Biochemist: An exposed strand offers backbone hydrogen bonds that water can supply just as well. How does a minibinder compete for such a site on diamine acetyltransferase 2-like, from Sauria?

The target sequence is RSLAGYVLSSYTYSSWKGRNLYIDNFYVMPEFRGMRIGNSLLKEAAKAAWQQGCSELHMHVSYLKPENMSYLVRRGGENLTLQDGWRLFRFYGDRLFKMVDQSRA

The starting binder is QPDPVRRVLLILAYEDGRFEPFPFTAVERDGVLTAVPDDPDAVRLRIPRNGDRVIIVARDDVFVYQNGRLYERQ

Backbone model:
Amino acid sequence: RSLAGYVLSSYTYSSWKGRNLYIDNFYVMPEFRGMRIGNSLLKEAAKAAWQQGCSELHMHVSYLKPENMSYLVRRGGENLTLQDGWRLFRFYGDRLFKMVDQSRA
Amino acid sequence: QPDPVRRVLLILAYEDGRFEPFPFTAVERDGVLTAVPDDPDAVRLRIPRNGDRVIIVARDDVFVYQNGRLYERQ
């Protein structure tokens, strides 16, 4: 039995909105693209999120692949970067350590 | 401190149109998600950053995805 694609996701929690589902990975094998497997995977993830009482489903997509962004918009997704101007920031390694050390002083 | 735990949902899609959801609680170390140790049907998943190969361990089964195919190993 051959794998055509997969979704890897995690449940996240907001004290105000409760549980949400975040999709870490969304992959469809090249030979199965255009066969609606991606649509079905997204639907199954949304179904699971709905059944678990999630308020929202979230994911990041690369702007270097604009067809993926266009696809999500056609599925009713909101591009929060475009609409609200949000940017993702990361502090890791010694940068994260320096934040904790200084804030505790 | 205990390792951070994640509530994970893995959904596998097969070429015959079937879907298999795997909800589980896991810890992540070195890119491997391992189910909480008291789960007899532990699931592990490794997704290499640059490879097409995905190794999924579910219970006693090991699935290796390669070249568009999932292989069940015993």

Structural biologist: The binder pairs its first strand with the target backbone between Ser2 and Tyr11, while its side chains cover nonpolar groups there and on a nearby helix. All structures and binding outcomes here come from a predictive model, not from measurement.

Biochemist: What happens with leucine in place of Tyr14, asparagine in place of Phe19 and lysine in place of Arg69?

Structural biologist: Computed binding holds steady, so the start remains the parent sequence. On the first strand, Leu14 only grazes the target, where tyrosine lay against its Arg1 and Leu3. On the second, Asn19 gives up target Leu41 but hydrogen-bonds to Ser40, perhaps compensating. Position 69 makes no lasting contact either way.

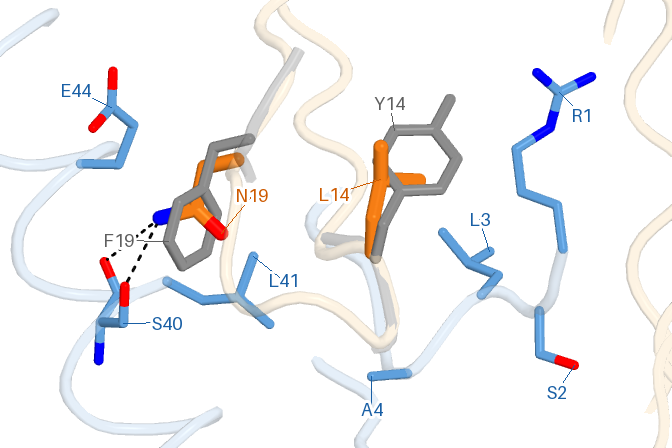
Asparagine in place of Phe19 and leucine in place of Tyr14, with old side chains gray, new ones orange, and target residues including Leu3 and Ser40 blue. Here and below, any dashes link polar atoms that lie close in one sampled model; some don't hold up in repeat predictions, and the text doesn't count them.

Biochemist: And valine in place of Ile11, with histidine in place of Tyr65?

Structural biologist: The modelled interface improves, and this candidate becomes the parent sequence. Val11 keeps the backbone pairing with target Val7 but releases Ala45, which binder Leu9 now reaches, along with target Leu21 and Ala48. On the sixth strand, His65 retains target Tyr27 and adds a hydrogen bond to Tyr6. Either substitution could be responsible.

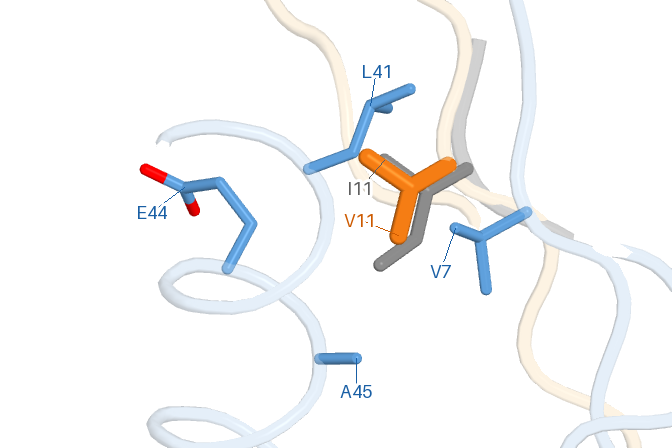
Valine in place of Ile11, beside target Val7, Leu41 and Ala45.

Biochemist: What about isoleucine in place of Val11, valine in place of Phe63 and leucine in place of Gly68?

Structural biologist: Computed binding goes down. The binder shifts, and Ile11 regains target Ala45 while binder Leu9 loses it. Val63 lacks the ring that covered target Ser2 and Leu3, and Leu68, in a loop, loses glycine's backbone hydrogen bond to target Tyr27. Any of these losses may contribute.

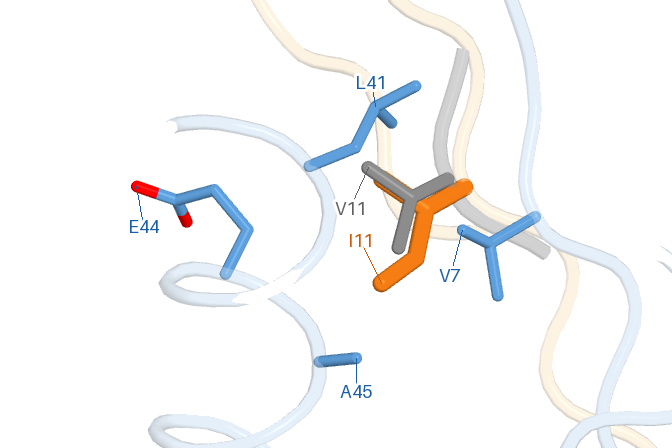
Isoleucine in place of Val11, beside target Leu41, Glu44 and Ala45.

Biochemist: Alanine in place of Arg6 and threonine in place of Leu9?

Structural biologist: That pair is predicted to diminish binding. Arg6 only brushed target Ser10, so Leu9 seems the greater loss. Short, polar threonine hydrogen-bonds to target Tyr11 but abandons the nonpolar patch of Leu21, Ala45 and Ala48.

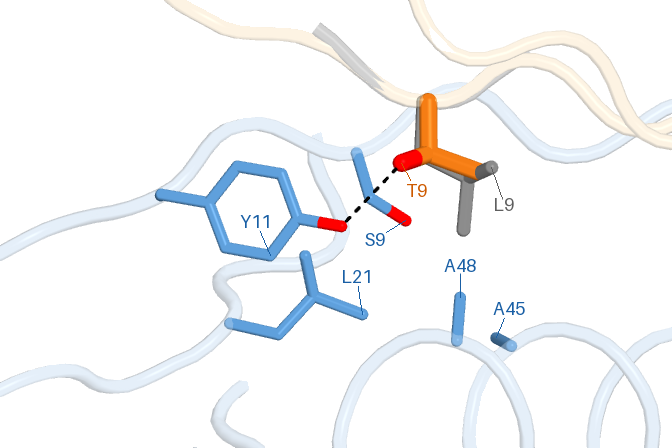
Threonine in place of Leu9, with target Tyr11, Leu21 and Ala48.

Biochemist: How about alanine in place of Leu9, serine in place of Pro21 and glutamate in place of Leu45?

Structural biologist: Computed binding goes down sharply, and the binder cannot be reliably placed. Pro21 and Leu45 had only marginal contacts. Alanine is probably too small for the patch Leu9 filled, and glutamate may bring charge near the target's nonpolar Leu8.

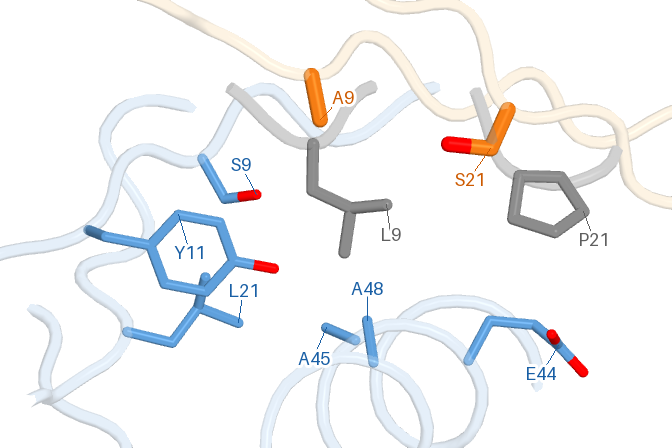
Alanine in place of Leu9 and serine in place of Pro21, near target Leu21 and Glu44.

Biochemist: Tyrosine in place of Leu10, with methionine in place of Tyr14?

Structural biologist: The modelled interface deteriorates severely, leaving no trustworthy arrangement. In the parent sequence these positions rest on target Leu8 and Leu3, respectively. A bulky phenol may not fit at position 10, though methionine could share the blame.

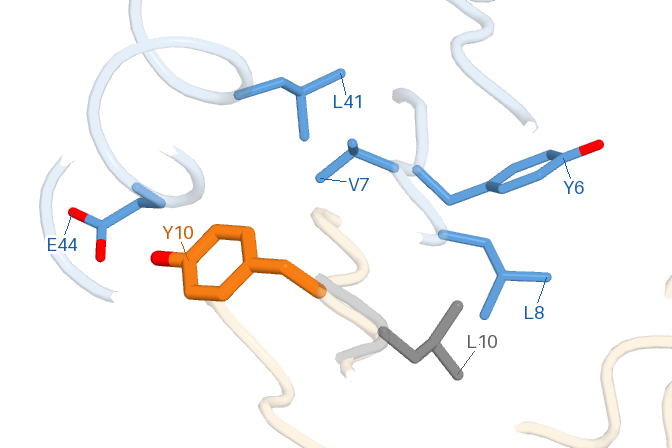
Tyrosine in place of Leu10, near target Tyr6 and Leu8.

Biochemist: What of aspartate in place of Arg7, glutamate in place of Tyr14 and leucine in place of Gly68?

Structural biologist: They are predicted to diminish binding greatly, and the new contacts are too uncertain to read. Arg7 lay along target Tyr11 and hydrogen-bonded to Gln52, a reach aspartate probably lacks. The other substitutions may disturb contacts with target Leu3 and Tyr27.

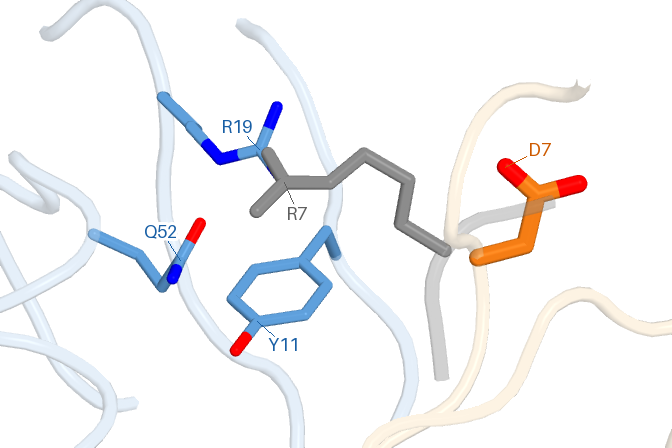
Aspartate in place of Arg7, with target Tyr11, Arg19 and Gln52.

Biochemist: And methionine in place of Leu10, with glutamate in place of Tyr14?

Structural biologist: Computed binding goes far down. Met10 leaves target Leu8 to pair with the Val7 backbone, and Glu14 leaves target Leu3 to pair with Ser2. Those pairings belonged to binder positions 11 and 15, so the strand appears to slip by one residue.

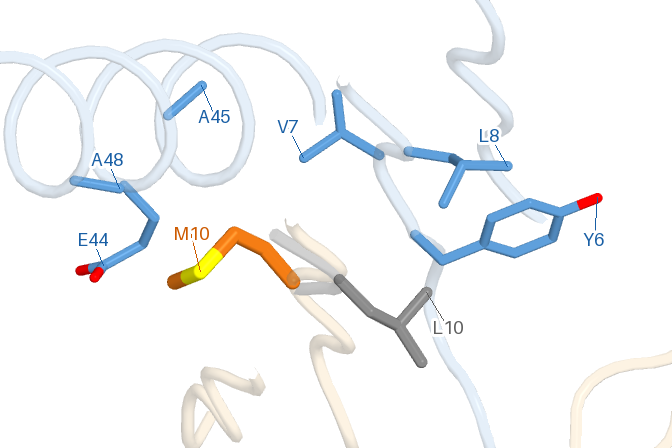
Methionine in place of Leu10, beside target Val7, Leu8 and Glu44.

Biochemist: Histidine in place of Leu10 and proline in place of Glu72?

Structural biologist: The modelled interface deteriorates. The strand slips again, with His10 trading target Leu8 for Val7 and Glu44, which suggests that leucine helps set the alignment. On the seventh strand, Pro72 loses only a faint contact with target Arg1, but proline may also strain that strand.

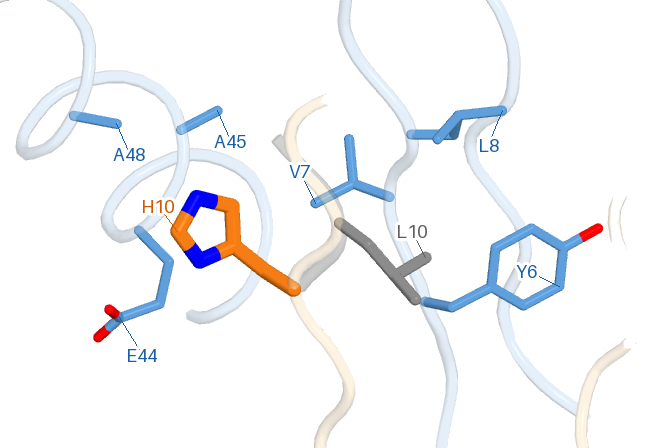
Histidine in place of Leu10, beside target Val7, Leu8 and Glu44.

Biochemist: What follows from aspartate in place of Glu15, tryptophan in place of Leu45 and methionine in place of Leu70?

Structural biologist: Computed binding goes down steeply, which the contacts do not explain. Asp15, in a loop, keeps target Ser2 and Phe32, Trp45 meets target Leu8 more fully, and Met70 adds target Tyr6.

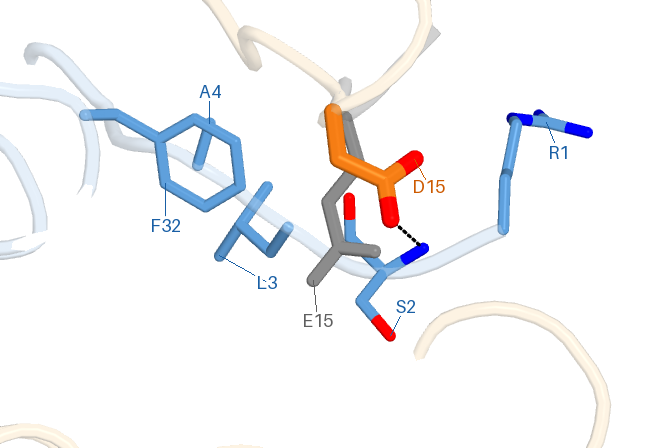
Aspartate in place of Glu15, with target Arg1, Ser2 and Phe32.

Biochemist: Tryptophan in place of Tyr14, aspartate in place of Pro23 and valine in place of Ile47?

Structural biologist: Together they are predicted to boost binding, giving a new parent sequence. Tyrosine covered target Leu3, whereas the broader indole spans Arg1 and Ser2 too. On the second strand, Asp23 hydrogen-bonds to target Tyr11, where proline had no steady partner. Val47 drops a glancing contact with target Leu8. Both gains plausibly help, but neither is isolated.

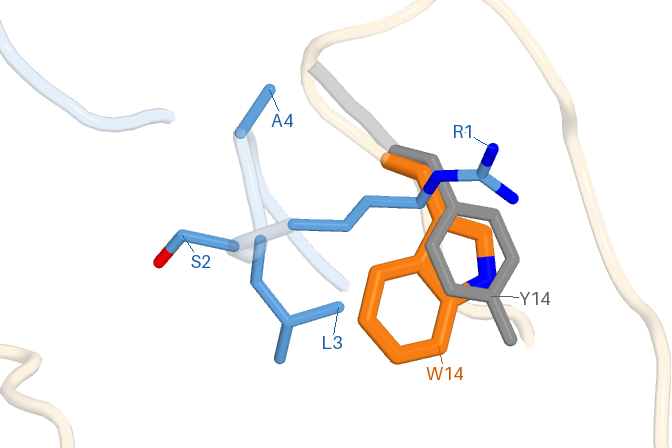
Tryptophan in place of Tyr14, beside target Arg1, Ser2 and Leu3.

Biochemist: How does glutamine in place of Glu15 fare, with glutamate in place of Phe19?

Structural biologist: Computed binding is essentially unchanged, and the parent sequence stays. Gln15 adds a hydrogen bond to the target's Leu3 backbone, while Glu19 loses the ring's nonpolar contacts with target Ile37 and Leu41. The effects may cancel.

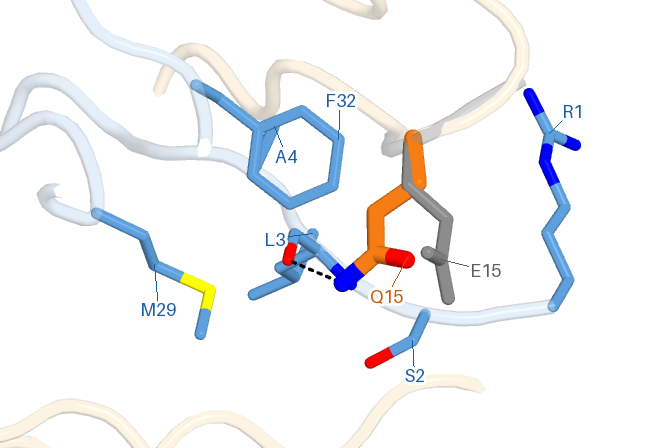
Glutamine in place of Glu15, with target Leu3, Ala4 and Phe32.

Biochemist: Valine in place of Leu45, alanine in place of Pro48 and valine in place of Ala58?

Structural biologist: Computed binding goes up, and all three enter the parent sequence. None of these new residues, on the fourth and fifth strands, steadily touches the target. Contact with target Leu8 passes from binder position 45 to Val47, and binder Glu15 gains target Leu3. The benefit may be indirect, through the binder's own packing.

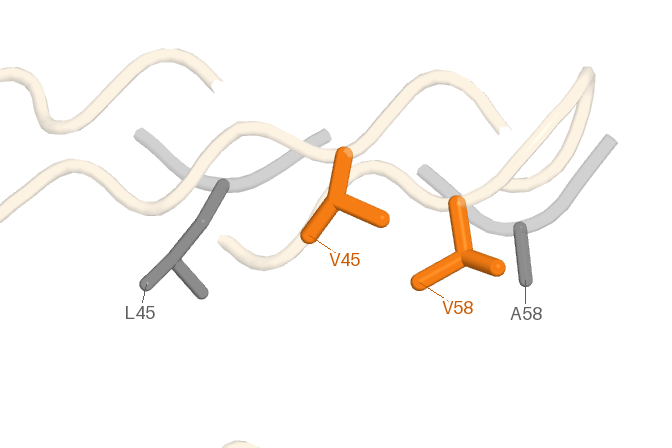
Valine in place of Leu45 and of Ala58, with the old binder laid onto the new pose.

Biochemist: What about tyrosine in place of Leu9, serine in place of Leu10 and glutamine in place of Leu70?

Structural biologist: The modelled interface deteriorates drastically, with no dependable placement. Leu9 and Leu10 covered nonpolar patches on opposite faces of the paired strands, and Leu70 lay against target Leu3, Gly5, Tyr27 and Met29. More polar replacements probably suit these surfaces poorly.

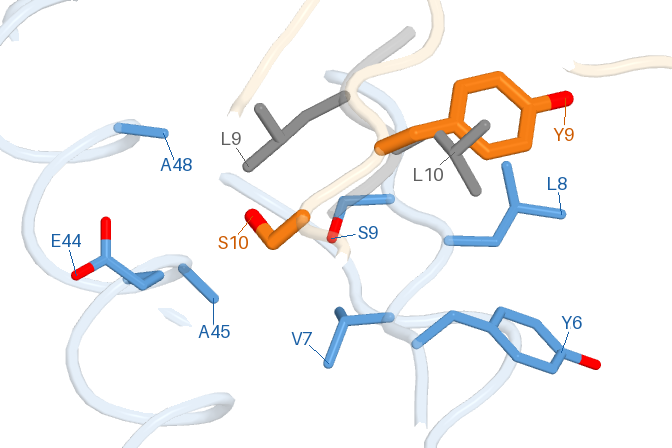
Tyrosine in place of Leu9 and serine in place of Leu10, near target Leu8 and Ala45.

Biochemist: Threonine in place of Leu9, aspartate in place of Glu15 and arginine in place of Leu70?

Structural biologist: Computed binding goes down for this candidate. Thr9 loses target Leu21, Ala45 and Ala48, and charged Arg70 leaves its nonpolar site, although Asp15 holds target Ser2. The binder shifts, and a new salt bridge from its Glu20 to target Arg1 apparently cannot make up the difference.

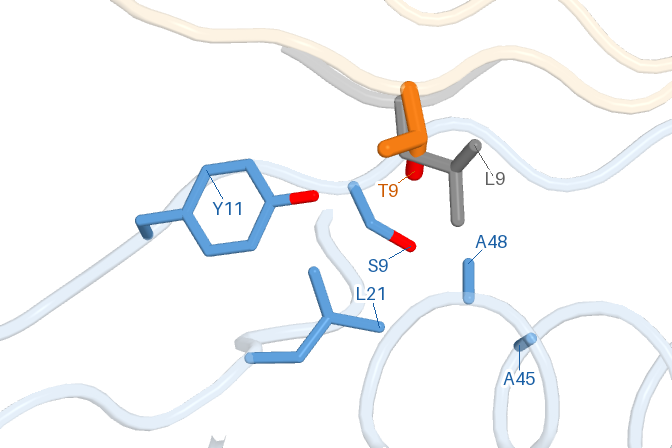
Threonine in place of Leu9, with target Leu21, Ala45 and Ala48.

Biochemist: And tyrosine in place of Trp14, arginine in place of Glu15 and tyrosine in place of Phe63?

Structural biologist: The modelled interface is about as good as before, so the parent sequence stands. Both tyrosines keep target Leu3 but lose Ser2. Arg15 forms a salt bridge with target Glu31, possibly offsetting that.

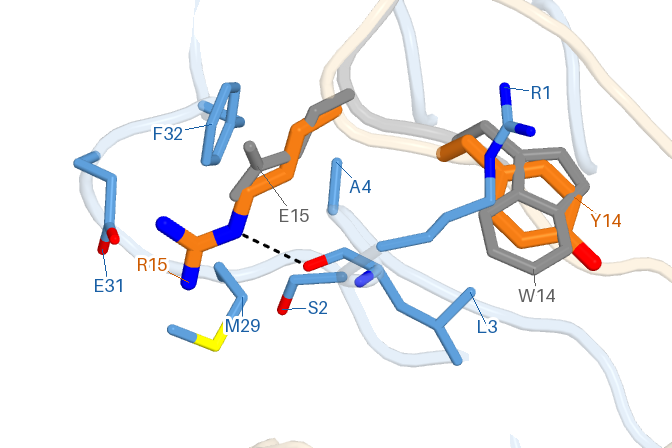
Arginine in place of Glu15 and tyrosine in place of Trp14, near target Leu3 and Glu31.

Biochemist: Glutamine in place of Glu15, with aspartate in place of Arg59?

Structural biologist: These are predicted to diminish binding severely, and no credible complex emerges. Glu15 paired with target Ser2, as glutamine did in an earlier candidate, so suspicion falls on Asp59. Yet Arg59, in a loop, had no stable target contact, leaving the cause unclear.

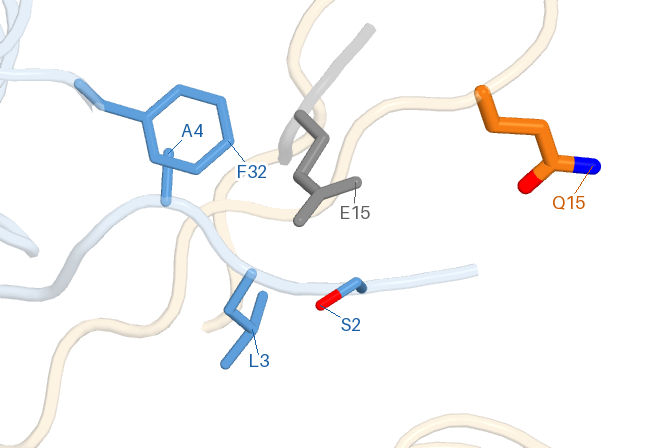
Glutamine in place of Glu15, laid onto the earlier design's pose beside target Ser2 and Phe32.

Biochemist: Which candidate is best overall?

Structural biologist: The one carrying Val11, Trp14, Asp23, Val45, Val47, Ala48, Val58 and His65. Its computed binding is far above the start's, and its interface is predicted with confidence.

Its sequence is QPDPVRRVLLVLAWEDGRFEPFDFTAVERDGVLTAVPDDPDAVRVRVARNGDRVIIVVRDDVFVHQNGRLYERQ

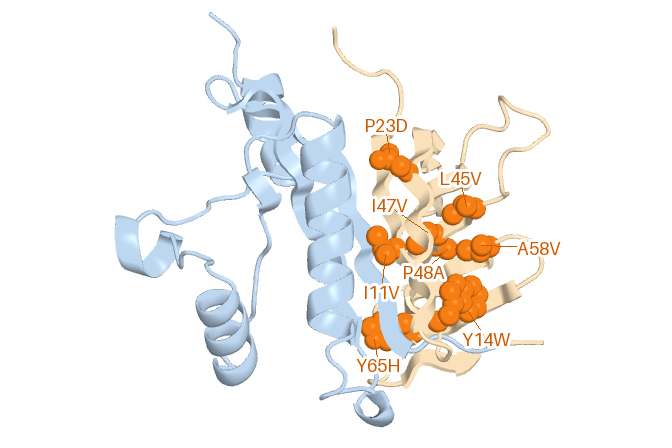
The final complex, with the target pale blue, the binder pale orange and side chains that differ from the start as orange spheres.

Biochemist: So what does this target want from a binder?

Structural biologist: The predictions favor a strand paired to the target backbone through binder positions 7, 9, 11, 13 and 15. They favor leucine at 9 for target Leu21, Ala45 and Ala48, leucine at 10 for target Leu8, and a compact valine at 11. Around that strand, the best candidate sets aromatic rings at 14 and 63 against target Leu3, leucine at 70 against target Tyr27 and Met29, and hydrogen-bonding side chains at 23 and 65 against the target's Tyr11 and Tyr6. Binder positions 15 and 19 accept some variety.

The predictions disfavor candidates that replace binder Leu9, Leu10, Gly68 or Leu70, or that put glutamate at 14 or aspartate at 15 or 59. Each of those substitutions comes with others, so the individual warnings are inferences. Broadly, avoid giving up the central nonpolar packing or the strand's alignment for an added polar contact.